# Side-chain swaps in a minibinder against a PqqD family protein

The target was a PqqD family protein from Actinomycetes. Its binding site spanned a set of strands, their connecting loops and a neighbouring helical surface.

Target sequence: MYSLSKAITWNDVDDGAVILVHGTGEYLHIDSATCYAVQRLVNGSTLSQLIDELSKRYQEVTPEQLYSDYEDVLRILVGKGILEELQ

Starting binder, 90 residues: SEYGYADRSPLAQIFAGPAPNYTAEDIAYLLGLPLSEGERERAQRRHEARFEAFLRAWRKARRLDPSDPDYERRYREIVAEFERAVRAIR

Predicted structure:
């Protein structure tokens, strides 16, 4: 379960979003696929539900690899203060 | 273009720039706190310039070929250019 941090600015751009983290002044670009993933997870989808959907798009990759890659991206976004994991 | 997962991996698609050193005025602008007209104009101009500098750096970086032997060097040059541009913003 995730939420967007209130301490960021989200700017939709061509091919994704540019996020400004207020506390550090860091800019980050994420692509449209990652934006979609964030929207799904913030709106209550589980990572497993998201990976089930994505595995149909990326048939050359195992669901386990997709899960690991997206879990790593989420870890990065939490570590940068963009997402908050709700427990 | 042709799509392989390695080129579309969410890890491969993240681009981040180094953090600038913000002033209190810059922070107040981001948070929507009260500023004079002059303060707001300066902070807005700086944030617009930083945003544009980041977009330029990102557009250059996404055109790099990861299989290029010089990929890491070219990437570091783009980041260094971005740092210089941000440092030059008043």
């Amino acid at each position: 379960m995730y939420s967007l941090s209130k301490a960021i600015t989200w700017n939709d751009v061509d091919d994704g979003a540019v996020i400004l983290v207020h506390g550090t002044g860091e800019y980050l670009h994420i692509d449209s696929a990652t934006c979609y993933a964030v929207q799904r997870l913030v709106n209550g989808s589980t990572l497993s539900q998201l990976i089930d959907e994505l595995s149909k798009r990326y048939q050359e990759v195992t669901p386990e690899q997709l899960y690991s890659d997206y879990e790593d991206v989420l870890r990065i976004l939490v570590g940068k203060g963009i997402l908050e994991e709700l427990q | 273009s042709e799509y392989g997962y390695a080129d579309r991996s969410p890890l491969a698609q993240i681009f981040a720039g180094p953090a600038p050193n913000y002033t209190a005025e810059d922070i107040a602008y981001l948070l929507g706190l009260p500023l004079s007209e002059g303060e707001r104009e300066r902070a807005q101009r700086r944030h617009e310039a930083r945003f544009e500098a980041f977009l330029r750096a990102w557009r250059k970086a996404r055109r790099l070929d990861p299989s290029d032997p010089d990929y890491e060097r070219r990437y570091r040059e783009i980041v260094a250019e971005f740092e210089r541009a941000v440092r030059a913003i008043r």

All structures and binding changes were computed, and none was checked by experiment. Each mutant was made from the template, the best design so far, and replaced it only if predicted to bind better.

## Ala16 to Gln, Gly17 to Tyr, Phe54 to Leu, Leu55 to Tyr

Binder Gly17 paired backbones with target Tyr27, while Phe54 lay against target Val18, Tyr27, Leu28 and His29. Binder Ala16 and Leu55 made only glancing contacts.

Scoring these swaps suggested much poorer predicted binding. The mutant could not be placed reliably on the target, and no single swap could be blamed.

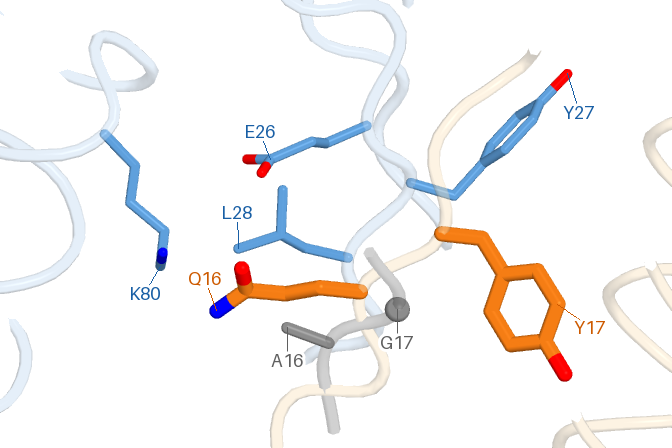
Ala16 to Gln and Gly17 to Tyr (old side chains gray, new orange), with target Glu26, Tyr27, Leu28 and Lys80 in blue. Throughout, dashed lines are the polar contacts of just the one model drawn; the text follows the consensus of the predictions, so the two can differ.

## Tyr5 to Trp

Binder loop residue Tyr5 nestled among target Tyr58, Val61 and Leu66 and hydrogen-bonded to target Glu60 and Asp69.

The Trp5 form was predicted to grip about as tightly as the template. Tryptophan merely brushed target Asp69, and the contacts did not explain why the loss cost so little.

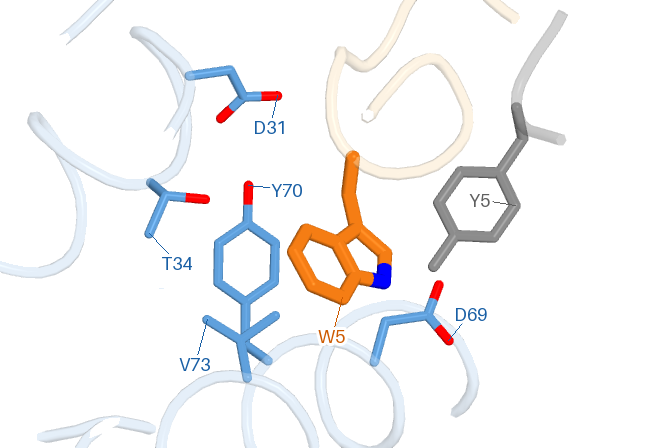
Tyr5 to Trp near target Asp31, Asp69 and Tyr70, with the old binder overlaid on the new pose.

## Ile14 to Val, Phe15 to Asn, Ala16 to Trp, Pro20 to Gly

Binder Ile14 touched target Leu28 and Ile76, and Phe15 paired backbones with target His29. Binder Ala16 and Pro20 only skimmed the surface.

This variant probably bound worse, according to the prediction. No dependable complex emerged, perhaps because the swaps unsettled the binder's short pairing strand.

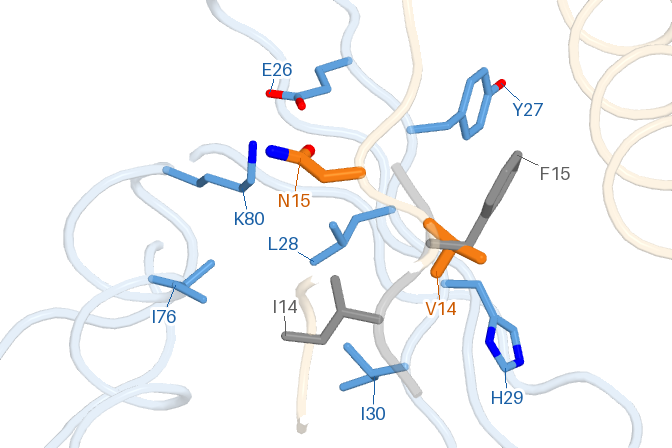
Ile14 to Val and Phe15 to Asn, overlaid on the earlier pose, near target Leu28, His29 and Ile76.

## Tyr5 to Ile, Leu11 to Met, Tyr22 to Gly, Phe54 to Asn

Binder Tyr5 and Leu11 rested on the target's helical surface, Tyr22 on its Gly25, and Phe54 on its strands.

The bottom line was much poorer predicted binding. The binder's placement became uncertain, plausibly because aromatic rings were removed from several patches at once.

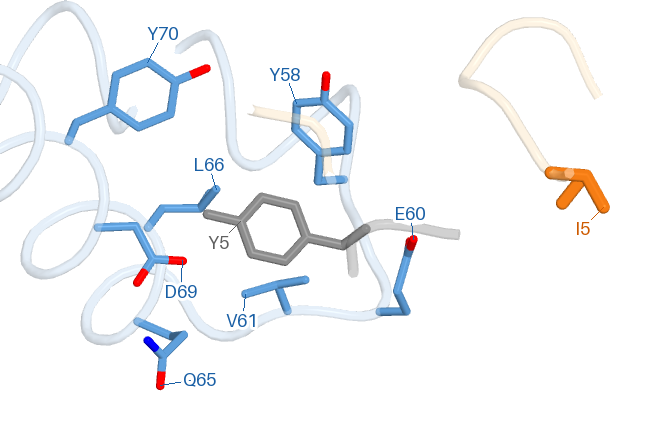
Tyr5 to Ile, overlaid on the earlier pose, near target Tyr58, Val61, Leu66 and Asp69.

## Gln13 to Asn

Gln13, in the loop before the binder's strand, leaned on target Asp31.

Scoring the swap predicted better binding. Asn13 kept the contact and added a hydrogen bond to that aspartate, so the shorter side chain probably positioned its amide better. It entered the template.

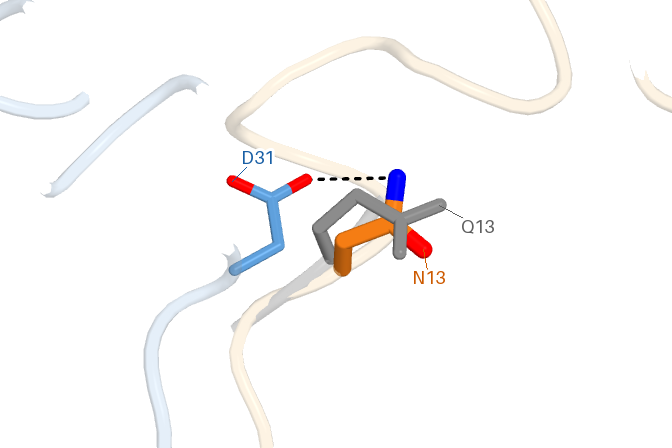
Gln13 to Asn beside target Asp31.

## Gly4 to Arg, Gly17 to Tyr, Phe51 to Arg, Phe82 to Ser

Binder Gly17 bonded to the backbone of target Tyr27, and Phe51, in the binder's second helix, covered target Asn11 and Val18. Binder Gly4 and Phe82 hardly reached the target.

This form was predicted to grip less tightly. Tyr17 lacked the backbone bond, and Arg51 lay on target Tyr27 instead of Asn11 and Val18. Those losses may have outweighed gains elsewhere, including a hydrogen bond from binder His47 to target Tyr27.

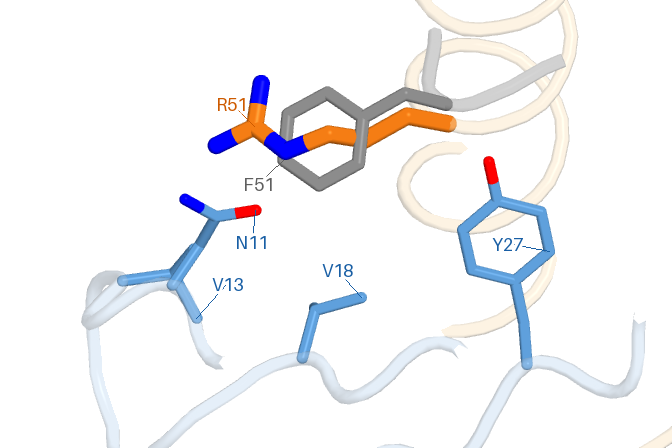
Phe51 to Arg near target Asn11, Val13, Val18 and Tyr27.

## Gly17 to Leu, Phe51 to Tyr

In the template, Gly17 still paired with target Tyr27, and Phe51 still touched target Asn11 and Val18.

The variant was expected to bind far better. Leu17 preserved the backbone bond, while Tyr51 spanned target Asn11, Val18 and Tyr27. Binder Ala16 settled onto target Leu28 as Ile14 left it, and binder Tyr22 gained a hydrogen bond to the backbone of target His22. A ring with a hydroxyl may suit the partly polar patch beneath position 51, but neither swap was tested alone. Both were carried forward.

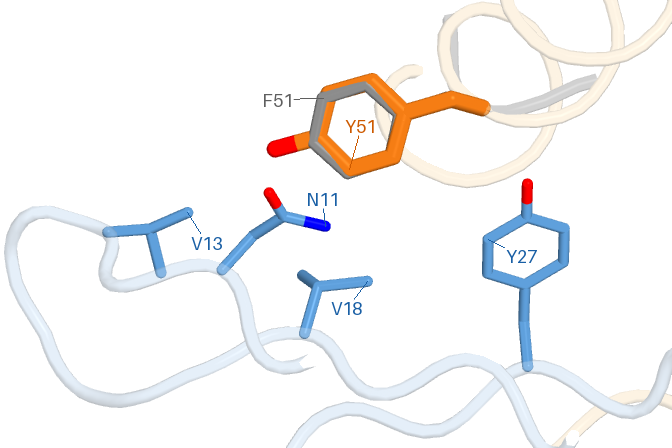
Phe51 to Tyr near target Asn11, Val13, Val18 and Tyr27.

## Ser9 to His, Pro10 to His

Binder Ser9 grazed target Asp69, while Pro10 sat on target Asp69, Tyr70 and Val73.

The net result was poorer predicted binding. Neither histidine held a contact, and binder Leu11 came off target Asp72 and Val73. Proline's rigid ring may have been holding this loop against the target helix.

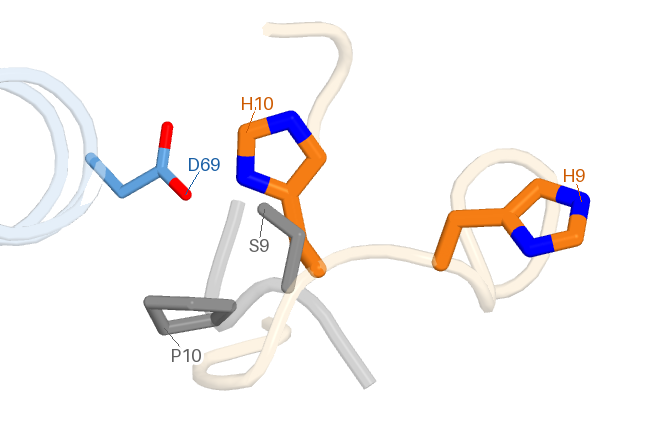
Ser9 to His and Pro10 to His near target Asp69, with the old binder overlaid on the new pose.

## Trp58 to His

Trp58, in the binder's second helix, touched target Asp15 and His29 and hydrogen-bonded to the latter.

Scoring this swap predicted poorer binding. His58 kept the bond but no longer reached target Asp15, which binder Arg62 now pressed against. The larger ring's coverage apparently mattered beyond its hydrogen bond.

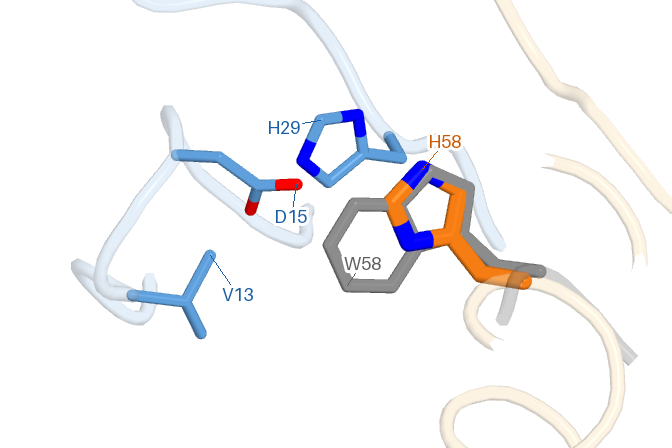
Trp58 to His near target Val13, Asp15 and His29.

## Ile14 to Leu

Binder Ile14 lay against Val73 and Ile76 on a target helix.

The Leu14 form was modelled as gripping about as tightly. Of those target residues it retained only Ile76, but a similarly sized hydrophobic side chain seemed sufficient. The template kept isoleucine.

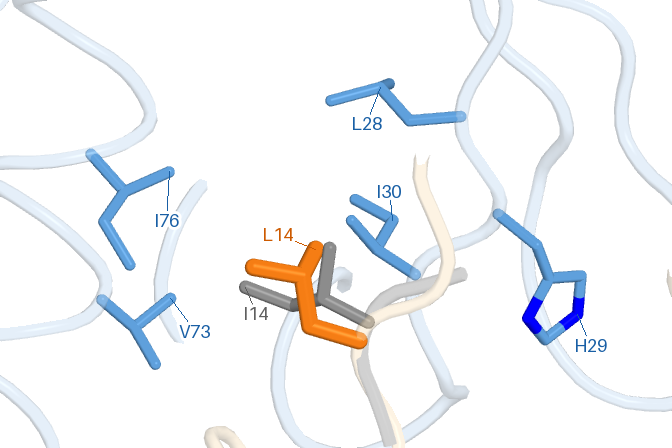
Ile14 to Leu near target Leu28, Val73 and Ile76.

## Phe54 to Leu

Phe54 reached from the binder's second helix to target Val18, Tyr27, Leu28 and His29.

This variant probably bound far worse, going by the prediction, and had no trustworthy bound arrangement. Since leucine is also hydrophobic, the patch likely needed phenylalanine's broad, flat ring. Its loss could also have accounted for the earlier mutants that altered this position.

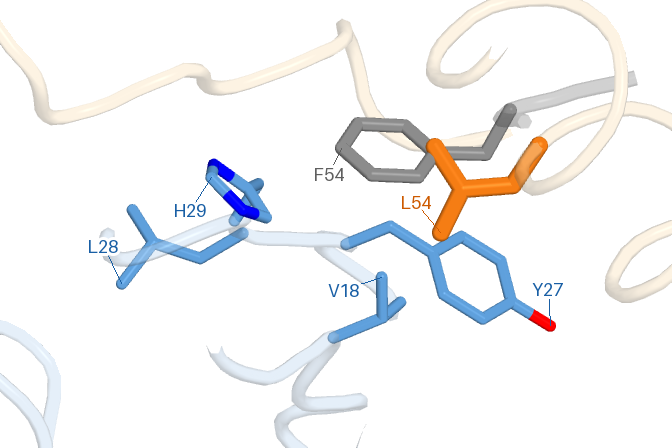
Phe54 to Leu with target Val18, Tyr27, Leu28 and His29.

## Glu2 to Thr

Glu2, near the binder's amino terminus, had no lasting contact with the target.

The bottom line was essentially unaffected predicted binding. Threonine found no partner either, as might be expected outside the interface.

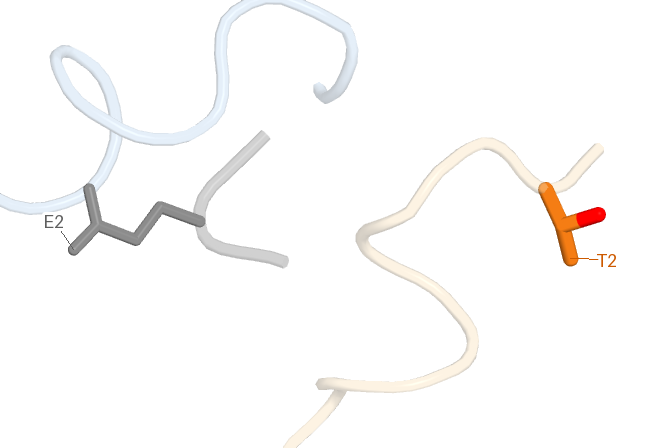
Glu2 to Thr, with the old binder overlaid on the new pose and no target residue close enough to draw.

## Asp7 to Gly, Ala19 to Leu, Leu31 to Met, Arg50 to Leu

Binder Asp7 had no regular partner, Ala19 grazed target Gly25, and Leu31 grazed target His22. Binder Arg50 rested on target Tyr27.

Scoring the set suggested better predicted binding. Leu19 paired backbones with target Gly25 and lay against it and target Tyr27, a ring that Leu50 only brushed. Contacts at Gly7 and Met31 were unchanged. Binder Tyr3 also replaced Tyr5 on target Tyr58, Val61 and Leu66. The extended backbone pairing was a plausible cause, though no swap was isolated. All four joined the template.

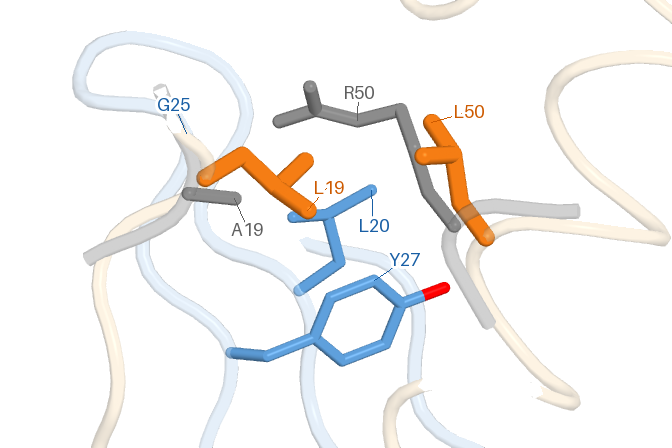
Ala19 to Leu and Arg50 to Leu near target Leu20, Gly25 and Tyr27.

## Ser1 to Asn, Arg40 to Lys

Binder Ser1 lightly touched target Arg57 through Glu60, while binder Arg40 made no consistent contact.

This form was expected to grip about as tightly. Neither new residue engaged the target, so there was probably little to gain or lose.

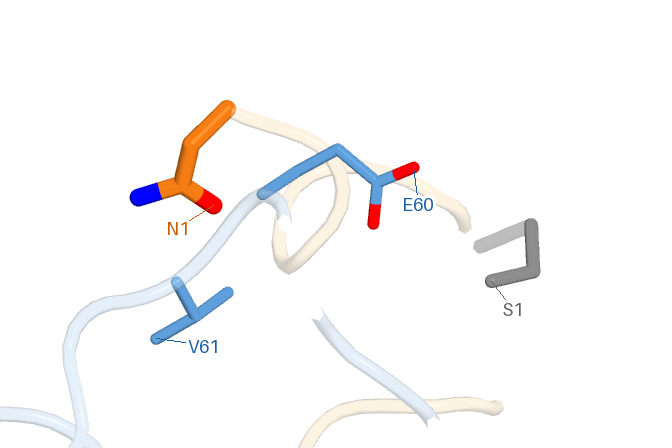
Ser1 to Asn near target Glu60 and Val61, with the old binder overlaid on the new pose.

## Tyr5 to Leu

In this template, binder Tyr5 touched target Asp15 and Asp31, hydrogen-bonding to the former.

The Leu5 variant probably bound about equally well, as modelled. Leucine kept neither contact, suggesting that they had contributed little. Tyrosine stayed.

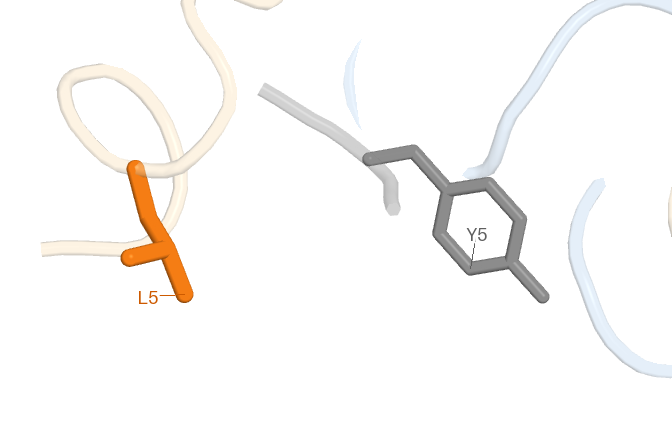
Tyr5 to Leu, with the old binder overlaid on the new pose and no target residue close enough to draw.

## Asn13 to Arg, Leu19 to Ala, Tyr22 to Ile, Met31 to Arg

Binder Asn13, Leu19 and Tyr22 hydrogen-bonded to target Asp31, Gly25 and His22 respectively. Binder Met31 skimmed that same histidine.

The upshot was much poorer predicted binding. The binder shifted, and although Arg13 bonded to target Asp31 through its backbone, the bonds to target Gly25 and His22 disappeared. Binder Tyr3 also left its patch. New contacts from binder Ala12 and Ile14 apparently could not compensate.

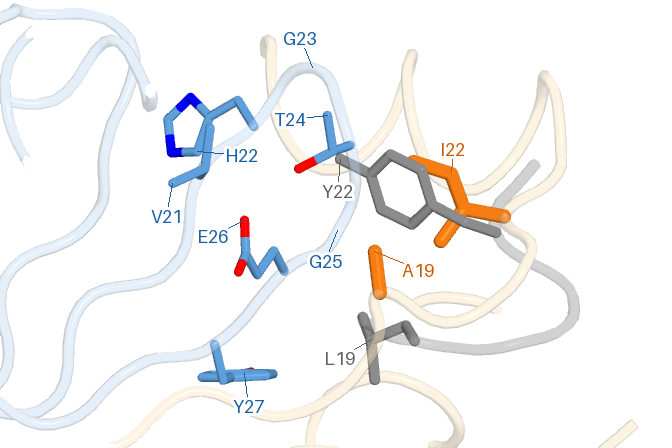
Tyr22 to Ile and Leu19 to Ala along target Val21 through Tyr27.

## Tyr22 to Ala, Trp58 to Arg

Binder Tyr22 held the target loop at His22, Thr24 and Gly25, while binder Trp58 covered target Asp15 and His29.

Scoring the pair predicted much poorer binding. No reliable complex remained, possibly because two separate patches each lost a hydrogen-bonding aromatic side chain.

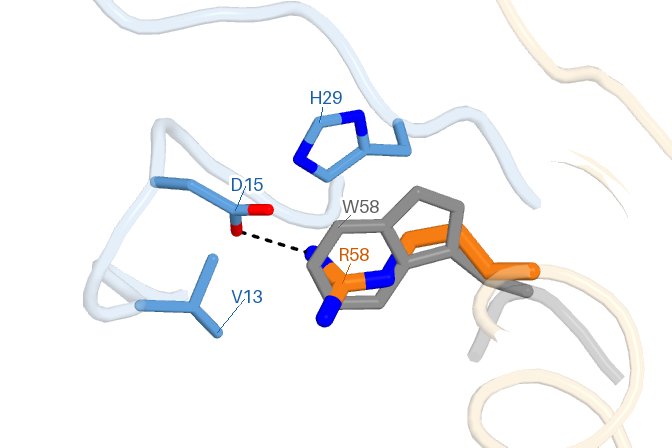
Trp58 to Arg near target Val13, Asp15 and His29.

## The resulting binder

The best design carried Asp7 to Gly, Gln13 to Asn, Gly17 to Leu, Ala19 to Leu, Leu31 to Met, Arg50 to Leu and Phe51 to Tyr. It had a confidently modelled interface and was predicted to bind far better than the start.

Final sequence: SEYGYAGRSPLANIFALPLPNYTAEDIAYLMGLPLSEGERERAQRRHEALYEAFLRAWRKARRLDPSDPDYERRYREIVAEFERAVRAIR

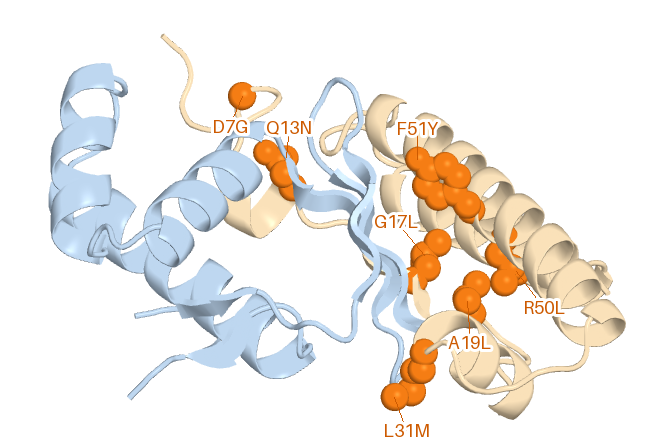
The final complex, with the target pale blue, the binder pale orange and side chains changed from the start as orange spheres.

## What the predictions favored

The predictions favored backbone pairing from binder positions 15, 17 and 19 to target His29, Tyr27 and Gly25. Leucine at 17 and 19 appeared in improved mutants, whereas tyrosine at 17 appeared only in poorer ones, always alongside other swaps. Nearby, binder Asn13 suited target Asp31 better than glutamine did.

They also favored aromatic side chains along the binder's second helix: Tyr51 over target Asn11 and Val18, Phe54 over target Val18 and Tyr27 through His29, and Trp58 against target Asp15 and His29. Single swaps supported Phe54 most strongly, then Trp58. Around this core, binder Tyr22 held the target's His22 loop, while binder Tyr3, Pro10, Leu11 and Ile14 gave largely hydrophobic cover to the helical surface. Binder Leu30 on target Leu20, and binder Arg62 in a salt bridge with target Asp15, were never varied.

The swaps to avoid were those that shrank the rings at binder positions 54 or 58 and, on less direct evidence, those that removed Pro10 or Tyr22 or interrupted the backbone pairing.